# Substitutions in a minibinder against a Knr4/Smi1-like protein

The target is a Knr4/Smi1-like domain-containing protein from Neisseriaceae. Its binding site spans helices, strands and loops, and mixes hydrophobic side chains with small residues and many acidic ones.

Target sequence: MDAQQHTLPAGYAAFAEAFKYGGRLKAGCDAFGKPLESEIGSILTPEETAAEGARELSFFLDSFDEEDMGAAEKEGRLKTLVCFAADGAGNPFFMDFSRSPSRPSVFYWDDAKLVLRTLSDNIEDFFALFEPED

The starting design, a helical minibinder of 75 residues: RRNPLKRAERRFHMLRFFGRRDMEPEDRGEFEEVADRVEELLEELAEDPENEEIIAEIDALLEEMEALYAAAKAQ

All structures and binding outcomes here are computed predictions, not measurements. Each candidate is made from the best design so far, called the reference, and compared with it. Substitutions are always in the binder.

## 1. What does E to D at position 66 do?

It gives a poorer predicted binder than the starting design. In the reference, E66 in the binder's third helix rests against target A89. Aspartate keeps the charge but is one carbon shorter, so reach may matter, although the candidate's placement is too uncertain to show this.

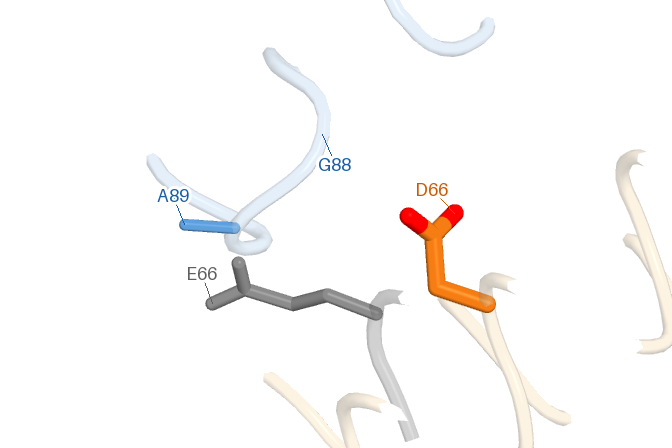
E to D at position 66 near target G88 and A89, with the old side chain gray, the new one orange and target residues blue. Throughout, dashed lines are the polar contacts of just the one model drawn; some don't hold up in repeat predictions, and the text doesn't count them.

## 2. How does R to Y at position 7 fare?

This candidate is a poorer predicted binder. R7, in the binder's first helix, forms a salt bridge with target D111 and touches target L114. Tyrosine's contacts cannot be read reliably, but it has no positive charge to offer the aspartate, a plausible cost.

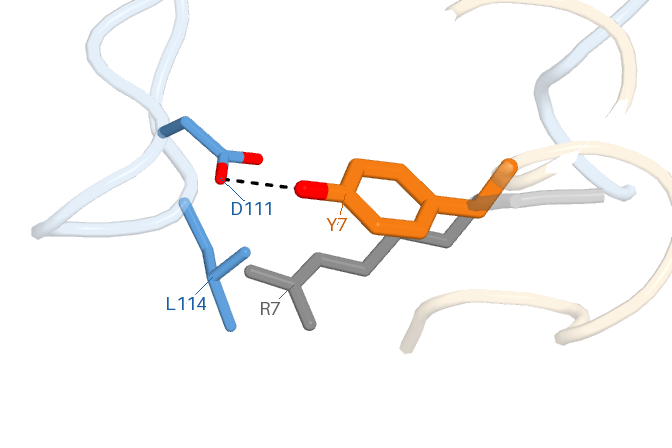
R to Y at position 7, with target D111 and L114.

## 3. What follows from F to L at position 18?

The result is a poorer predicted binder. The binder's F18, in the first helix, lies against target S42, L44 and A86. No dependable arrangement emerges with leucine, which is also hydrophobic but may cover this patch less well than a broad ring.

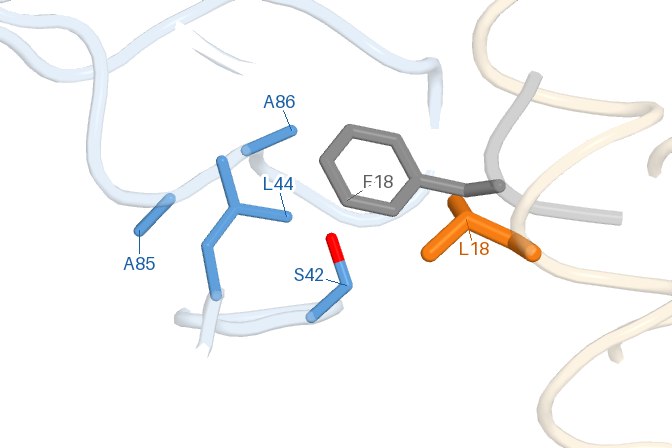
F to L at position 18, with target S42, L44, A85 and A86.

## 4. What about R to Y at position 2 with E to F at position 66?

Together they make a poorer predicted binder. In the reference, R2 in the binder's opening loop touches target L114, and binder E66 meets target A89. Both charged residues become aromatic, and the resulting complex is too uncertain to say what either ring does.

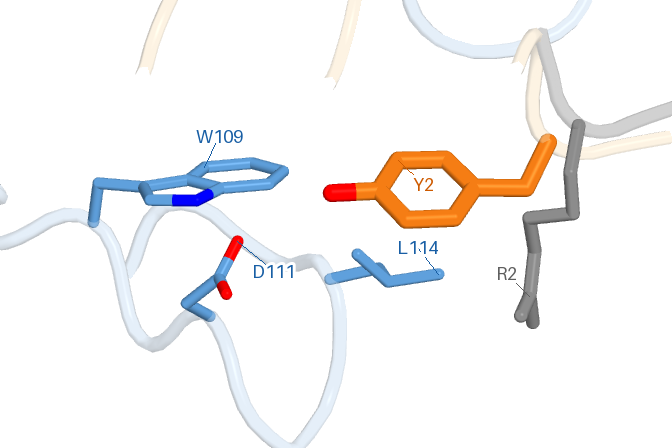
R to Y at position 2, laid onto the reference's pose, with target W109, D111 and L114.

## 5. Does E to Q at position 66 matter?

Hardly: the candidate is a comparable predicted binder, and the reference stays. Glutamine keeps the contact with target A89 and adds target G88, while binder M14 reaches target P92. It has glutamate's length without its charge, suggesting that length matters more here.

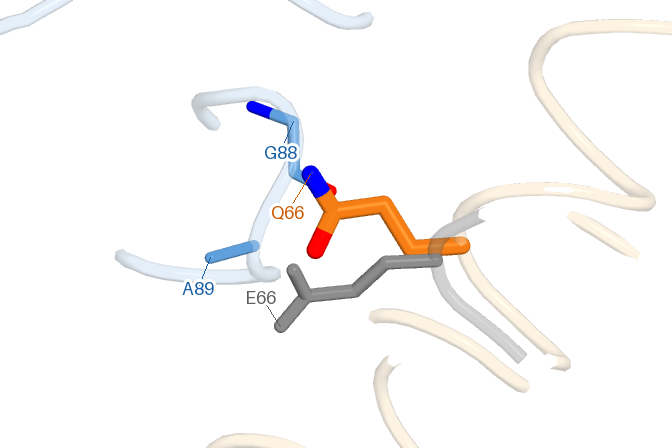
E to Q at position 66, with target G88 and A89.

## 6. What comes of E to P at position 9 and R to W at position 10?

A poorer predicted binder results. Binder E9 only grazes target F59, but binder R10 lies against target F60, S63 and W109 and hydrogen bonds to that serine. The new contacts are unresolved. Proline may disturb the first helix, tryptophan may not fit arginine's place, or both.

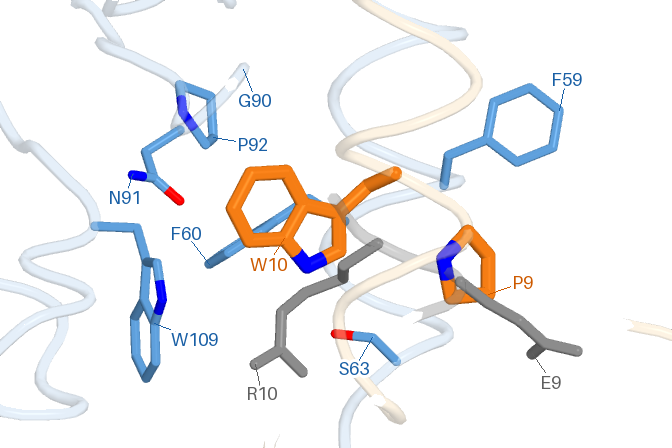
E to P at position 9 and R to W at position 10, near target F59, F60, S63 and W109.

## 7. How do M to P at position 14 and R to H at position 21 fare?

The pair yields a poorer predicted binder. Binder M14 touches target L57 and G90. Binder R21 meets target L44, hydrogen bonds to the backbone of target I43 and pairs with target E48. The candidate cannot be placed reliably, but proline could break the helix, and the shorter, mostly neutral histidine is unlikely to keep the salt bridge.

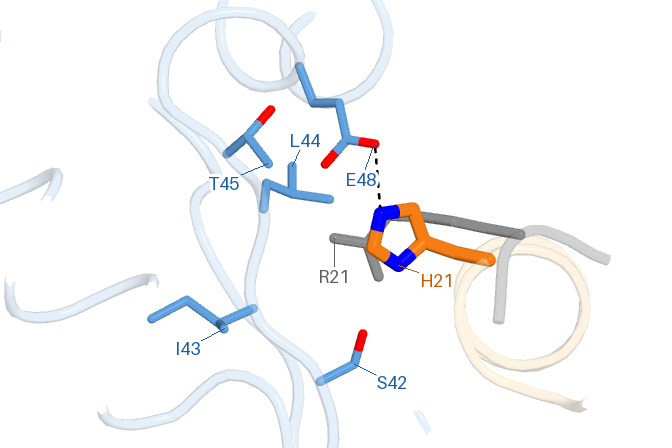
R to H at position 21, near target I43, L44 and E48.

## 8. What happens with F to H at position 12 and Y to W at position 69?

The candidate is a far better predicted binder and becomes the reference, carrying both substitutions forward. Position 12 makes no lasting target contact before or after. In the binder's third helix, Y69 hydrogen bonds to target S42, whereas W69 spreads over target S42, D87 and G88.

Elsewhere, binder L15 gains target A89 and binder F18 gains target A85. Binder K6 loses its salt bridge to target D65, and binder R21 loses its packing against target E48 while keeping their salt bridge. Tryptophan's broad ring is the likelier cause of the gain, but neither substitution is tested alone.

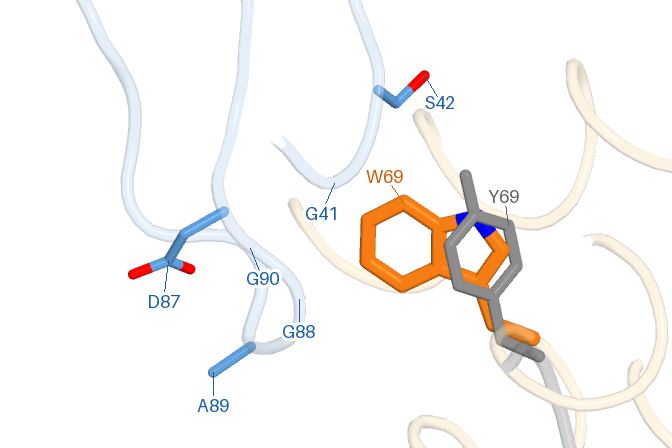
Y to W at position 69, near target S42, D87 and G88.

## 9. What do D to W at position 22 and E to D at position 66 do?

They give a poorer predicted binder. Binder D22 hydrogen bonds to target S42, while W22 instead leans on target Y21 and bonds to the backbone of target G41, which loses its bond to binder K73. Binder D66 only brushes target G88 and A89. Since that shortening is unfavorable alone in the starting design, tryptophan may not be to blame.

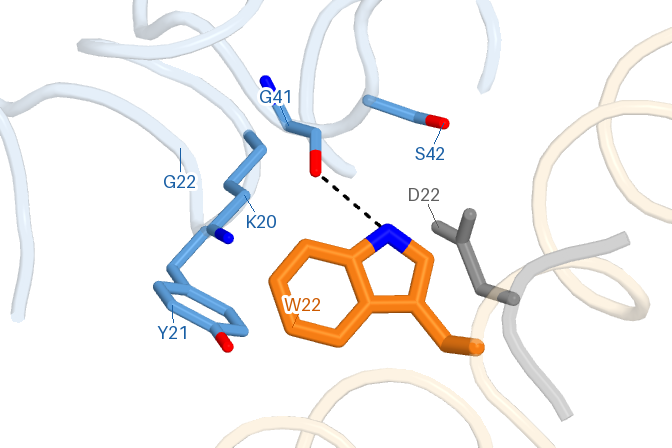
D to W at position 22, near target Y21, G41 and S42.

## 10. What about F to L at position 17 with R to G at position 21?

This is a far poorer predicted binder. Binder F17 spans target L44, E52 and E56, of which leucine retains only E56. Glycine gives up all of binder R21's contacts, including hydrogen bonds to target S42 and I43 and the salt bridge to target E48. Either loss could matter, and glycine may also loosen the helix.

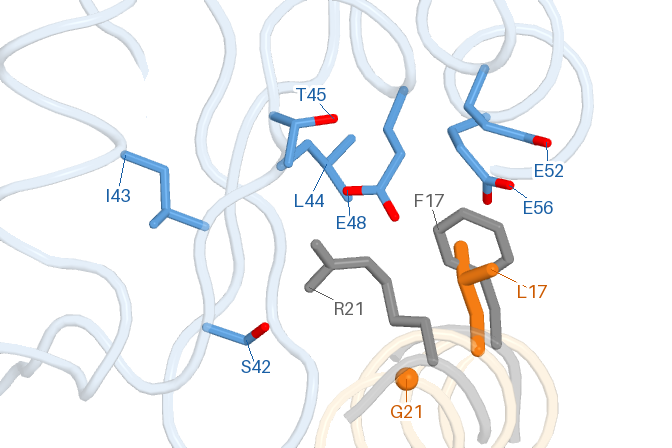
F to L at position 17 and R to G at position 21, near target L44, E48, E52 and E56.

## 11. What follows from R to I at position 7 and M to K at position 14?

The outcome is a far poorer predicted binder. In the reference, binder R7 pairs with target D111, and binder M14 sits against target F60 and G90. With no trustworthy complex to inspect, chemistry suggests two possible costs: isoleucine cannot form the salt bridge, and lysine brings charge into a nonpolar spot.

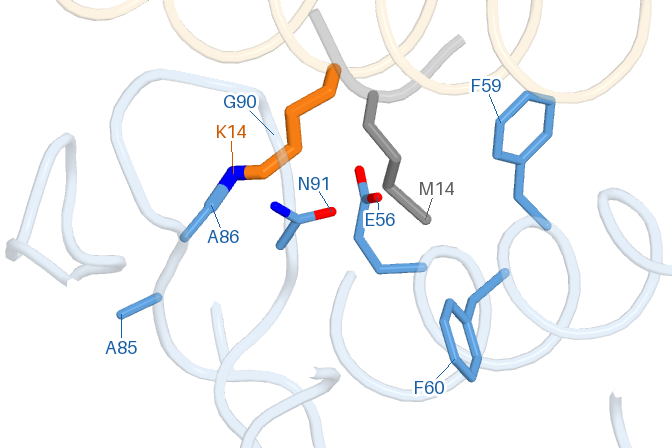
M to K at position 14, near target F59, F60 and G90.

## 12. How does K to R at position 6 fare?

It makes a similar predicted binder and is not kept. This first-helix position trades packing against target S63 for a salt bridge with target D65, and binder R2 gains one with target D68. Such pairs may earn little because water competes for the charges.

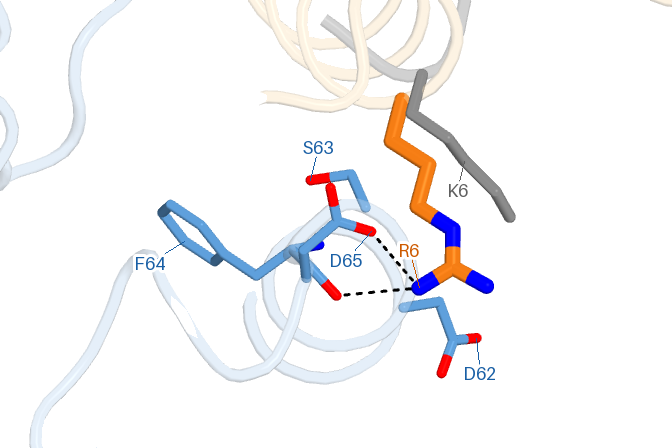
K to R at position 6, near target S63 and D65.

## 13. What happens with E to Y at position 9 and F to I at position 18?

The candidate is a far poorer predicted binder. Tyrosine makes fuller contact with target F59, but isoleucine keeps only target S42, losing target L44, A85 and A86. That loss probably outweighs the gains, which include salt bridges from binder K6 and R10 to target D65 and D111, though the substitutions are not separated.

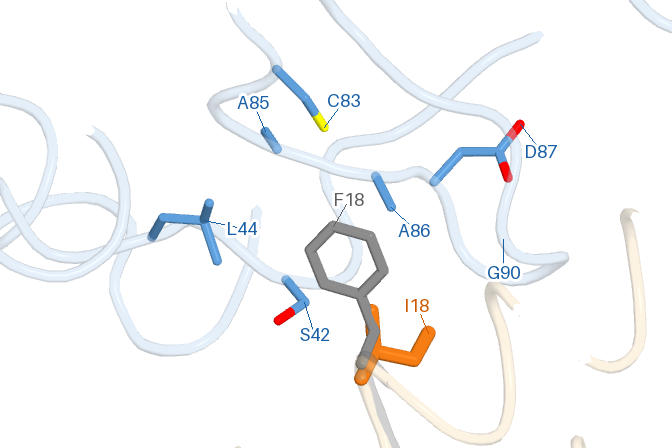
F to I at position 18, near target S42, L44, A85 and A86.

## 14. Does F to W at position 18 matter?

The result is a roughly equal predicted binder, so phenylalanine stays. Tryptophan covers the same target residues: S42, L44, A85 and A86. Nearby, binder W69 exchanges target S42 for target A89 and G90, and binder L15 loses target A89. The patch appears to accept either aromatic ring.

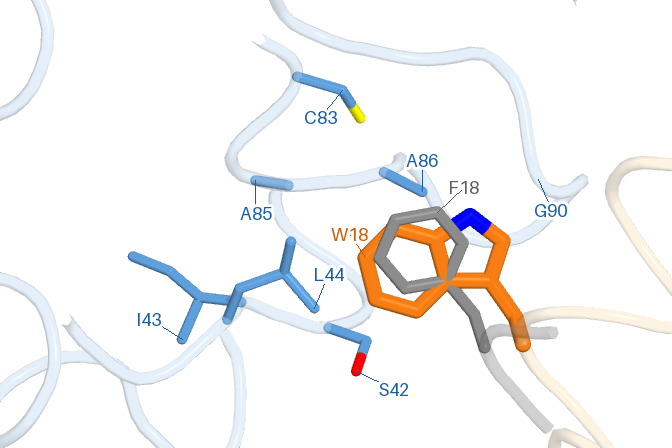
F to W at position 18, near target S42, L44, A85 and A86.

## 15. What does A to E at position 46 do?

It leaves a comparable predicted binder and is not carried forward. The position lies in the binder's second helix, where neither side chain holds a contact with the target, which probably explains why the added charge matters so little.

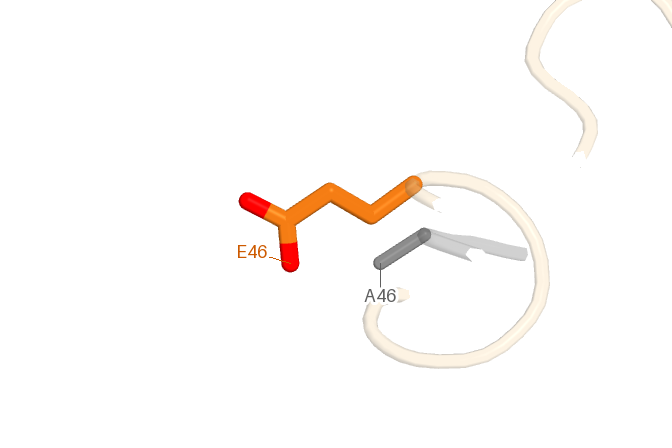
A to E at position 46, with no target residue close enough to draw.

## 16. What comes of H to S at position 13 and F to M at position 18?

They produce a poorer predicted binder. Serine preserves histidine's hydrogen bond to target E56 and contact with target F59, but no longer packs against that glutamate. Methionine touches target S42 and G88, leaving target L44, A85 and A86. Binder F17 also loses target E56, and binder R21 loses target L44. The missing ring at position 18 is again a suspect, although serine may contribute.

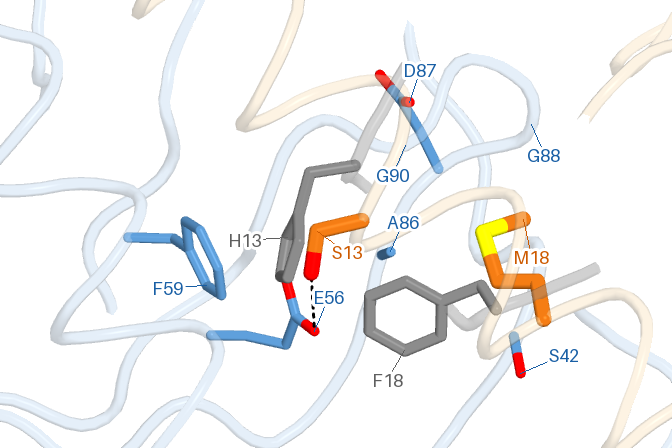
H to S at position 13 and F to M at position 18, near target S42, E56, F59 and G88.

## 17. How do K to Q at position 6 and F to Y at position 17 fare?

This candidate is about as good a predicted binder as the reference, which stays. Glutamine only skims target S63, where lysine rests against it. Tyrosine keeps the ring's contacts with target L44, E52 and E56 and adds a hydrogen bond to E52. Both substitutions may be neutral, or their effects may cancel.

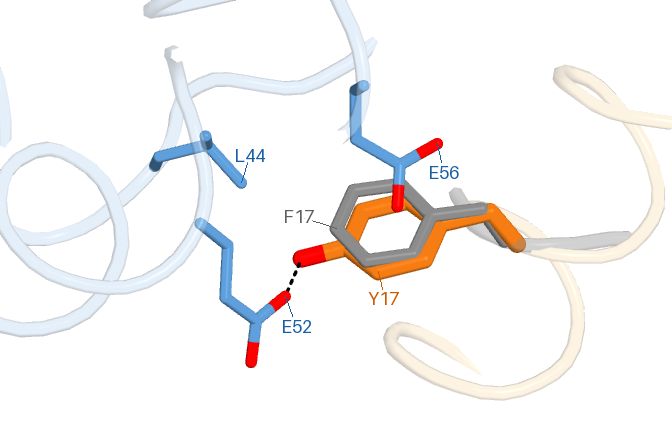
F to Y at position 17, with target L44, E52 and E56.

## 18. What about E to F at position 66 alone?

It gives a far poorer predicted binder. Glutamate's contact with target A89 gives way to a ring against target G88, while binder R10 gains a salt bridge to target D111. A rigid, bulky ring may suit this target loop badly, but the contacts do not explain so large a drop.

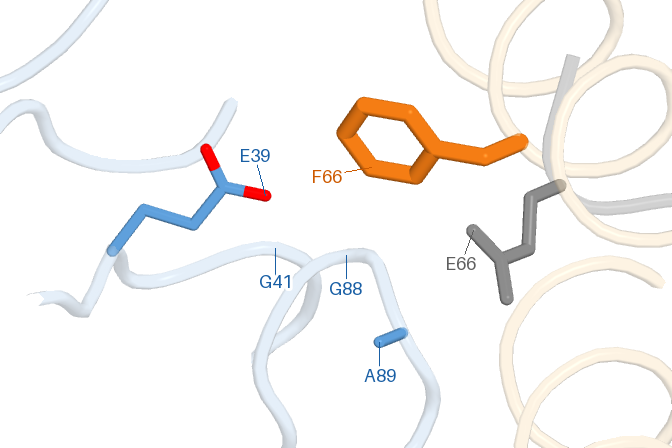
E to F at position 66, with target E39, G41, G88 and A89.

## 19. What follows from D to M at position 22?

The candidate is a better predicted binder and becomes the reference. Aspartate's hydrogen bond to target S42 is replaced by methionine lying against target Y21 and S42, and the backbone of binder F18 now bonds to that serine. Binder K6 and R10 gain salt bridges to target D65 and D111, while binder K73 loses its bond to target G41. A flexible, nonpolar chain plausibly suits the tyrosine ring, and shedding a negative charge may help against an acidic target.

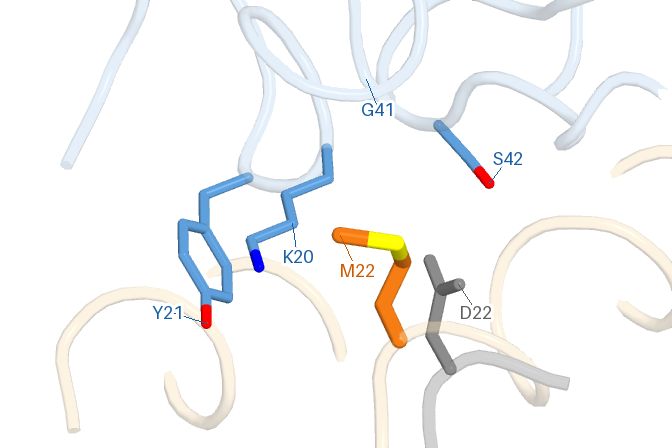
D to M at position 22, with target K20, Y21, G41 and S42.

## Which design comes out best?

The best design combines F to H at position 12, D to M at position 22 and Y to W at position 69. It is a far better predicted binder than the start, and its interface is modelled with confidence.

Final sequence: RRNPLKRAERRHHMLRFFGRRMMEPEDRGEFEEVADRVEELLEELAEDPENEEIIAEIDALLEEMEALWAAAKAQ

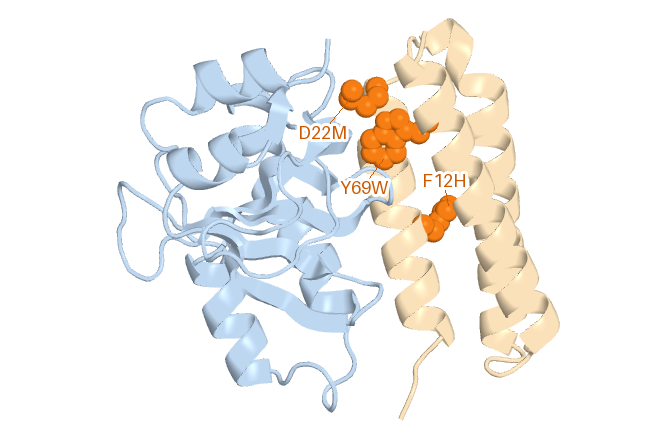
The whole final complex, with the target pale blue, the binder pale orange and side chains that differ from the start as orange spheres.

## What does this target want from a binder?

The predictions favor a first helix with a hydrophobic middle flanked by positive charges. Position 18 calls for an aromatic ring, F or W, over target S42, L44, A85 and A86. Around it, the binder does well with M14, F or Y at position 17, and methionine in place of aspartate at position 22. Binder R7 and R10 pair with target D111, and binder R21 with target E48, while binder H13 meets target E56 and F59. The evidence for positions 10, 13, 14, 17 and 21 comes only from contacts and paired substitutions.

On the third helix, the predictions favor E or Q at position 66 beside target A89, and probably W at position 69 over target S42 and G88.

They discourage nonaromatic residues at position 18, D or F at position 66, and removal of the interface arginines. Proline in the first helix and charge at position 14 also look risky. Extra salt bridges or hydrogen bonds do not by themselves ensure a better predicted binder.